# Designing a minibinder against TsaE

The target is the tRNA threonylcarbamoyladenosine biosynthesis protein TsaE, from Actinomycetota.

Target sequence: MVIEIIASSLSDTHQTAESVAEIVKSGDLILLVGDLGAGKTAFTQGFGASLGVKEAITSPTFTLARTYQGTLEIHHLDVYRIDQIEEVRDLALPELFEGNSVTLIEWGDQIISALPKDHLEISFEYGEADNARVITISANGSSWNSRMPDLIQKLEIKGLSKC

Starting binder: SSLREMIAAVLVIMMSYAVQLKRQAKSKEELRRFLDRLQELLREFLDSRGAISVEEMRRRIEELFNEQ

Folding the sequences together gives this model.
Amino acid sequence: MVIEIIASSLSDTHQTAESVAEIVKSGDLILLVGDLGAGKTAFTQGFGASLGVKEAITSPTFTLARTYQGTLEIHHLDVYRIDQIEEVRDLALPELFEGNSVTLIEWGDQIISALPKDHLEISFEYGEADNARVITISANGSSWNSRMPDLIQKLEIKGLSKC
Amino acid sequence: SSLREMIAAVLVIMMSYAVQLKRQAKSKEELRRFLDRLQELLREFLDSRGAISVEEMRRRIEELFNEQ
């Protein structure tokens, strides 16, 4: 299932992130796709705030991964920031899936569609109007598809699903 | 650029299979064993410095997942 949103402001991006955070479950994987400045970090900031993260969320400028503590632990990865192989060697995969956590990966371009199911993809593109963004939410797998009706309702209440 | 993209793709594939196994597995031991095996496979990939393709890595990750 796919949803398209026209976000006309930073607030629209934050409210979209809030709606996703309200349906997220421990163990979820979310892929954030788009160019630098298209809205990925703004989404992550709104998502973290909705889960009660108190510290400032910034793009991981010098590291592959940052971890934030909210009602779920948030692992925030930015694969554009892989400058050195040693950063990836230090990434402990078991830690990312231990406990109550969600993983957000910032990704630059669309990846080959041969990925296994069970993830949410959120893509960010610049819209035609000033400051507009097109946010496309794609559910992959039965778990995310079963939650999409709730997500749509939350977005409608916020006035965001007017495509 | 291509090595970075290969690493990113391999990481996402591994995480996607880990999420799938976490939902299917009934024991923390089964999940941890799979994740430890993925960690070893990631190290082999990184040591290869791009000699192992993303498609070969996807096949190895799938094979490991199907052993579960």

Every structure and outcome here is a computed prediction, and none is a laboratory measurement.

## Along the binder's first helix

Our first candidate carries L11V/R23M, and its predicted binding drops. The binder's L11 rests against target V88 and L91, which the shorter valine hardly reaches. Farther along the helix, R23 forms salt bridges with target D28 and D118, whereas methionine only leans on D118. Either loss could be responsible, and we keep the starting design as the current lead.

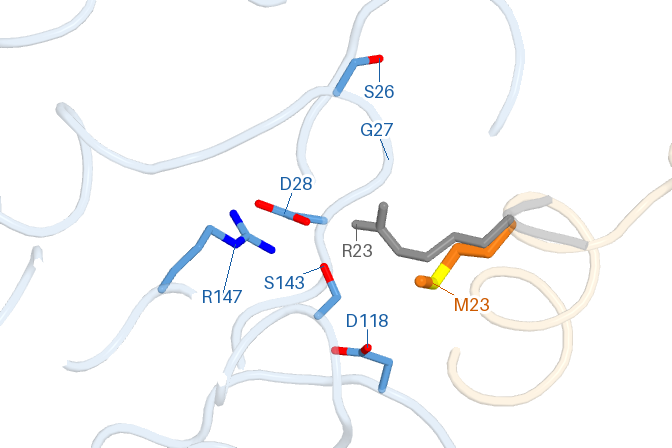
R23M near target D28, D118 and R147, with the old side chain in gray, the new one in orange and the target's residues in blue. The close-ups each come from a single predicted structure, whose polar contacts are dashed; the text counts only contacts that most of the models share.

Next comes A8E, and the modelled hold on the target is looser. Alanine and glutamate both touch target V79, but glutamate brings a charge to that nonpolar side chain and finds no salt bridge. The likely cost is shedding water from a carboxylate with nothing in return.

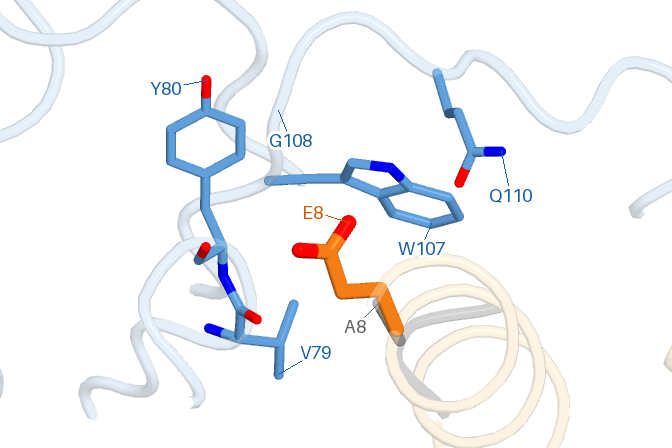
A8E beside target V79, Y80 and W107.

With A8V/A18G, the prediction is stabilizing for binding. Valine keeps the contact with target V79 and extends to W107, while glycine nearly gives up alanine's contact with target F97. The binder's M15 also picks up target L96 and T103. Better nonpolar filling at position 8 is an attractive explanation, though the swaps arrive together and we cannot divide the credit. This becomes the current lead.

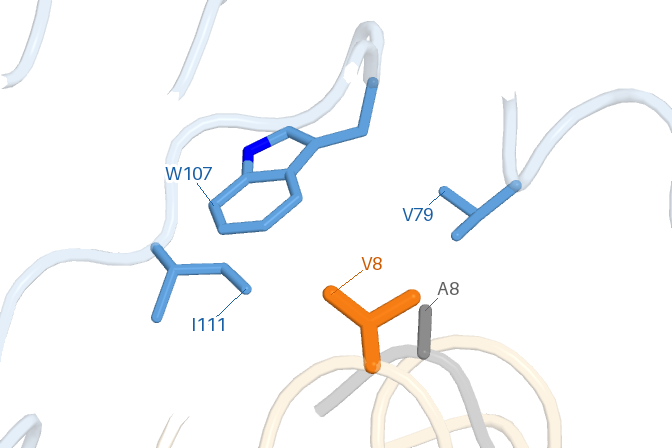
A8V with target V79, W107 and I111.

Following I13L/M15R, predicted binding is sharply reduced. In the current lead, I13 only grazes target L115, while M15 nestles against target L96, F97 and T103. The candidate cannot be placed reliably on the target, so we have no new contacts to read. I suspect the charged arginine in that largely hydrophobic pocket, but I13L may contribute.

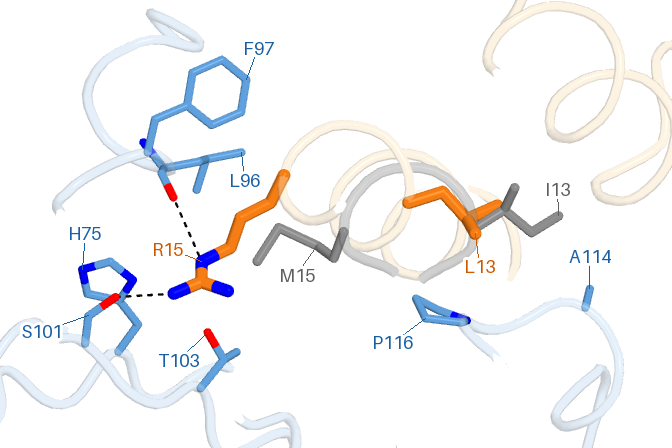
M15R and I13L, shown with target L96, F97, T103 and P116.

## The second helix and the polar rim

After Q39M/R49K, the modelled interface is plausibly less stable. On the binder's second helix, Q39 hydrogen-bonds to the backbone of target L91 and L93. Methionine still touches L93 but has no amide to make those bonds. In the binder loop that follows, R49 lies against target I85, near the like charge of R89, and lysine scarcely reaches I85. The missing hydrogen bonds seem the likelier cost.

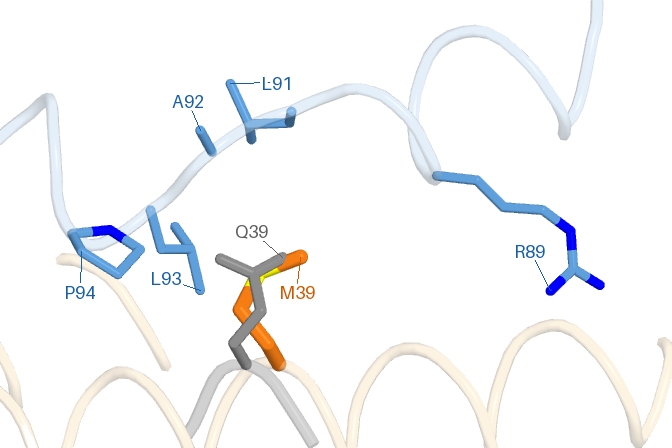
Q39M beside target L91, A92 and L93.

In the R23F/R32F candidate, the predicted interaction is greatly weakened. Until now, the binder's R23 has paired with target D28 and D118, and its R32 has rested on target P94. With the phenylalanines, no dependable bound arrangement emerges. An aromatic ring cannot form a salt bridge, which may be part of the story, but we cannot tell which swap matters more.

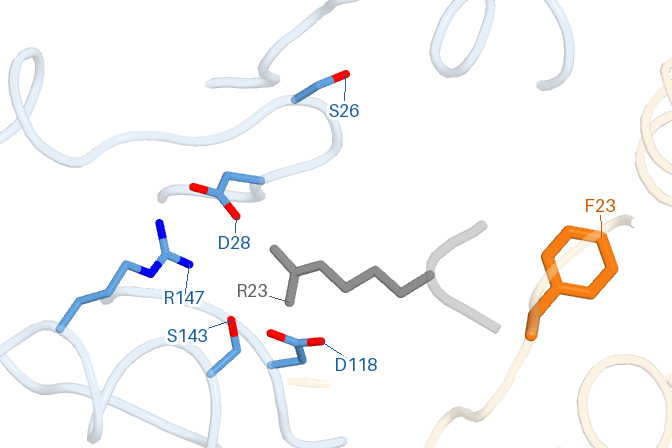
R23F near target D28, D118 and R147, with the candidate laid onto the earlier design's pose.

## Around target F97

Given M15F alone, predicted binding drops. Methionine touches target L96, F97 and T103; the ring keeps L96 and F97, leaves T103, and reaches L77, L93 and I105. Elsewhere, the binder's K22 gains a hydrogen bond to target S101 and its Y17 loses target P116. The chemistry looks suitable, and the contacts do not readily explain the decline.

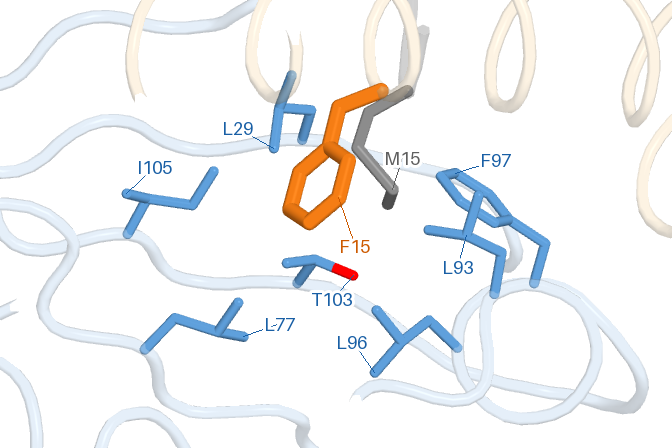
M15F among target L77, L93, L96, F97 and I105.

Now take G18A/V19T, where the computed grip is looser. Alanine restores contact with target F97 at position 18. Threonine, however, leaves the F97 contact that valine made and hydrogen-bonds to the backbone of target G27, while the binder's M15 loses target L96. Perhaps that new bond does not repay the lost nonpolar contact.

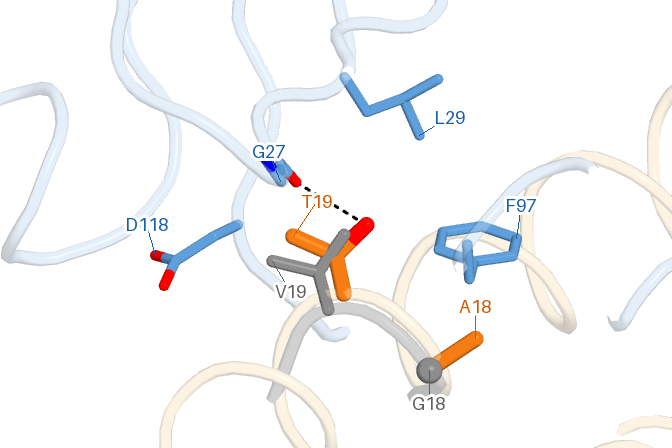
V19T and G18A near target G27, L29 and F97.

The pair M15F/R58Q is predicted to destabilize binding. This time the ring retains methionine's partners and adds target L29 and L93. On the third helix, R58 hydrogen-bonds to the backbone of target A114, whereas glutamine makes no lasting contact. The binder's V12 also loses target W107, and its V19 loses F97. Since M15F fares worse alone on this same lead, we cannot simply blame R58Q.

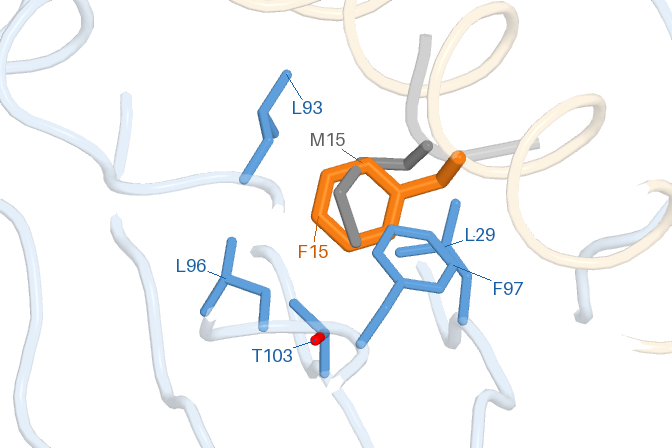
M15F with target L29, L93, L96, F97 and T103.

Following R23K/L35I, modelled binding is reduced. Lysine preserves the salt bridges to target D28 and D118, though it lies less closely against D118. On the second helix, isoleucine keeps leucine's contacts with target P94 and F97 and adds L93. The binder's V19 again slips off F97. These are conservative swaps, and the small contact changes offer no clear cause.

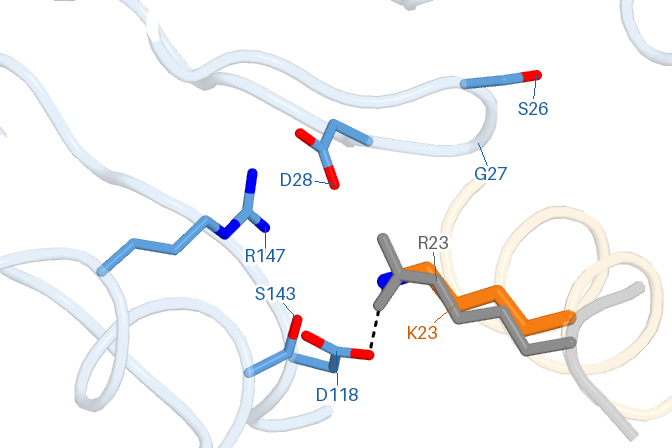
R23K near target D28, D118 and R147.

## The target's helices and strands

After Q39F/L42M, the predicted interface is plausibly much less stable. Phenylalanine touches target L93 but gives up glutamine's hydrogen bonds to the backbone of L91 and L93. At position 42, methionine meets target V88 just as leucine does. Both replacements of Q39 remove those bonds and both candidates fare worse, which suggests the amide matters, although neither isolates it.

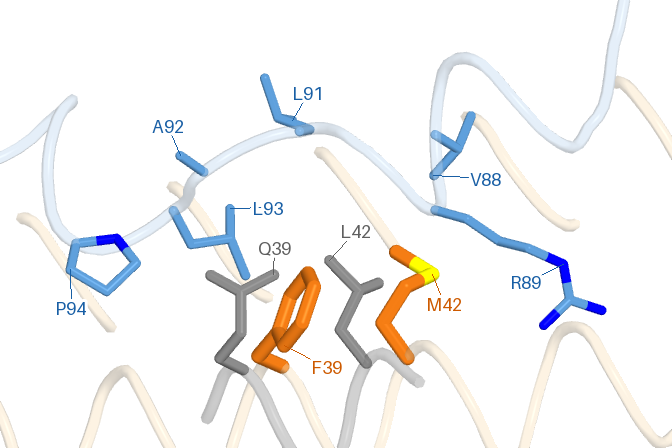
Q39F and L42M beside target V88, L91 and L93.

In the V12Y/R23Y candidate, the modelled interaction is weakened. The binder's V12 touches target L31, W107 and L115, and tyrosine exchanges L115 for I105. At position 23, the salt bridges give way to hydrogen bonds with target D28 and R147 and a contact with S143. Neutral hydrogen bonds may be a poor trade for charge pairing, or the ring may be too bulky at position 12.

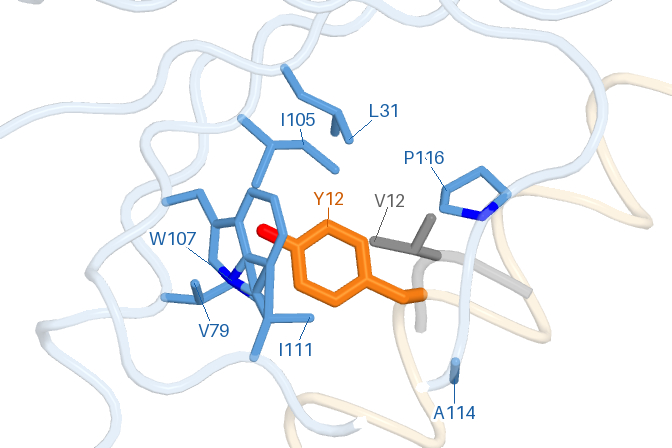
V12Y among target L31, I105 and W107.

With V19Y, predicted binding rises. Valine touches only target F97. Tyrosine keeps that contact, reaches G27 and T103, and hydrogen-bonds to S101 and T103 on the neighboring strand. The ring seems to cover nonpolar surface while delivering its hydroxyl to polar partners. Other contacts shift too: the binder's E5 gains target W107, and its R23 loses the salt bridge to D28. We carry this forward as the current lead.

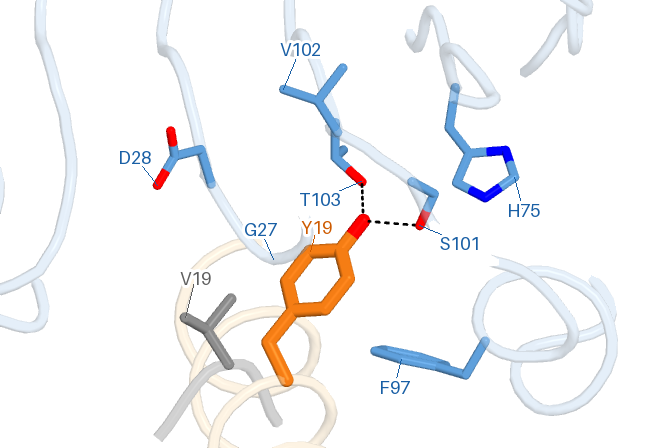
V19Y with target G27, F97, S101 and T103.

## From the first helix's opening turn to its middle

For E5L/R32E, the expected hold is far looser. The binder's E5 lies against target W107 and I112 and hydrogen-bonds to the I112 backbone; leucine gives all that up and touches D109 instead. At position 32, glutamate loses arginine's contact with target P94. Both positions forfeit their old partners, so either could drive the decline.

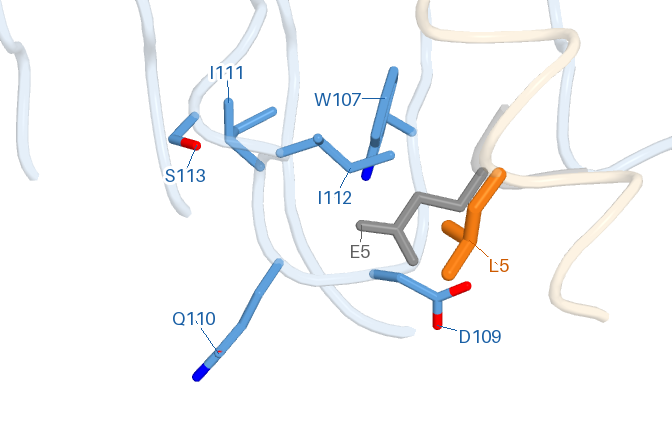
E5L near target W107, D109 and I112.

The prediction for R4E/L35F is strongly destabilizing. The binder's R4 hydrogen-bonds to the backbone of target Y80 and rests against Y80, I82 and W107. Here glutamate only brushes I82, D83 and W107. Phenylalanine at position 35 keeps leucine's partners, target P94 and F97. Lost anchoring at position 4 or crowding at position 35 could each account for this.

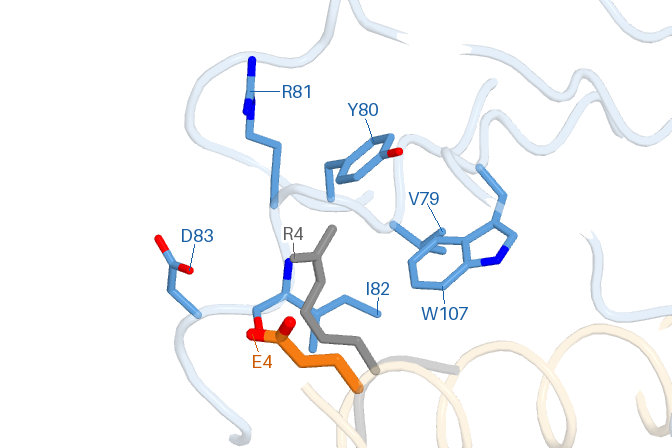
R4E near target Y80, I82, D83 and W107.

Following R4E/M15F, predicted binding is enhanced. In place of arginine's bond to target Y80, glutamate now hydrogen-bonds to the I82 backbone and sits against I82 and W107. Phenylalanine keeps methionine's contacts with target L29, L96, F97 and T103 and adds L77 and L93, while the binder's E5 gains target I111.

Notice that each swap has already appeared in a poorer candidate. Here they are together, and M15F has Y19 about a helical turn away for the first time. That context may let the ring fit better, but neither swap is isolated on this background. This becomes the current lead.

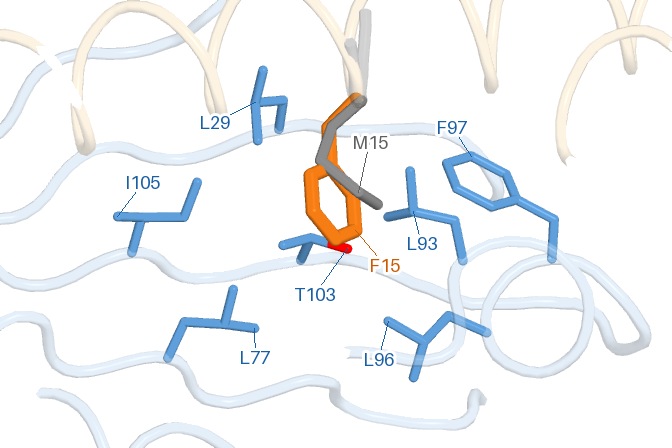
M15F among target L29, L77, L93, L96, F97 and T103.

After Y19F, the computed interface is plausibly far less stable. The ring still touches target G27 and F97, but the hydrogen bonds and contacts with S101 and T103 disappear. The binder's E5 also loses its bond to target I112, and both E5 and V8 lose target I111. Only a hydroxyl has been removed, so we can reasonably infer that it helps seat the whole helix. Y19 stays.

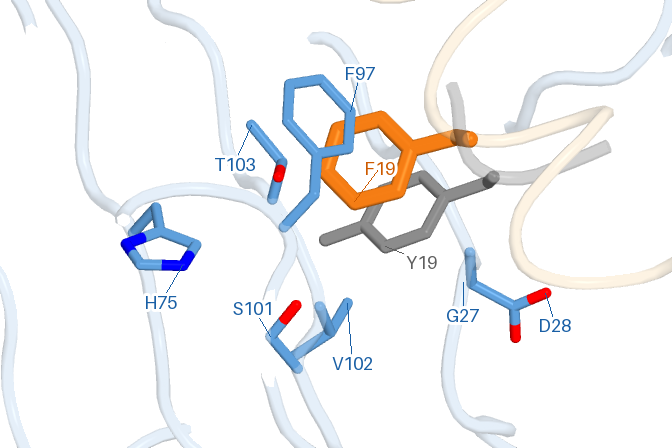
Y19F with target G27, F97, S101 and T103.

## What TsaE wants from a binder

The best design carries R4E/A8V/M15F/A18G/V19Y. It is predicted to bind far better than the starting design, and its interface is modelled with confidence.

Final binder: SSLEEMIVAVLVIMFSYGYQLKRQAKSKEELRRFLDRLQELLREFLDSRGAISVEEMRRRIEELFNEQ

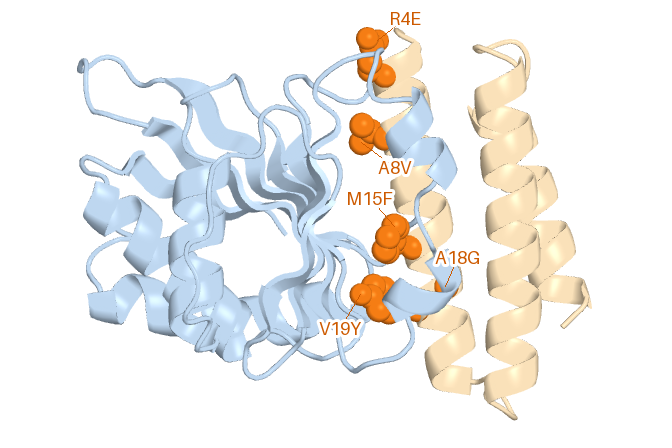
The whole final complex, with the target in pale blue, the binder in pale orange and the side chains that differ from the start as orange spheres.

The predictions favor a hydrophobic face along the binder's first helix, held in place by hydrogen bonds. The clearest preference is tyrosine at position 19, with its ring against target F97 and its hydroxyl at S101 and T103. Position 8 suits a small nonpolar side chain such as valine against target V79 and W107, and L11 and V12 continue that face. Position 15 calls for a hydrophobic residue in the pocket by target L96 and F97, though phenylalanine is favored only alongside E4 and Y19. Glycine at position 18 is tolerated, with no separate evidence that it helps.

Around that face, the favored design bonds to the target's backbone: binder E4 to I82, E5 to I112, K22 to F97 and G99, and Q39 to L91 and L93. Binder R23 and D47 pair with target D118 and R89. On the second helix, R32 and L35 cover target P94, while L42 and L46 cover V88. Support for these positions comes from contacts or combined swaps, so it is less direct.

The predictions argue against glutamate at position 8 and against removing the hydroxyl at position 19. More tentatively, they discourage a charge at position 15 and nonpolar replacements for E5, R23 or Q39. They also warn against judging a side chain by how much of the target it touches, since the same swap can fare differently as the rest of the binder changes.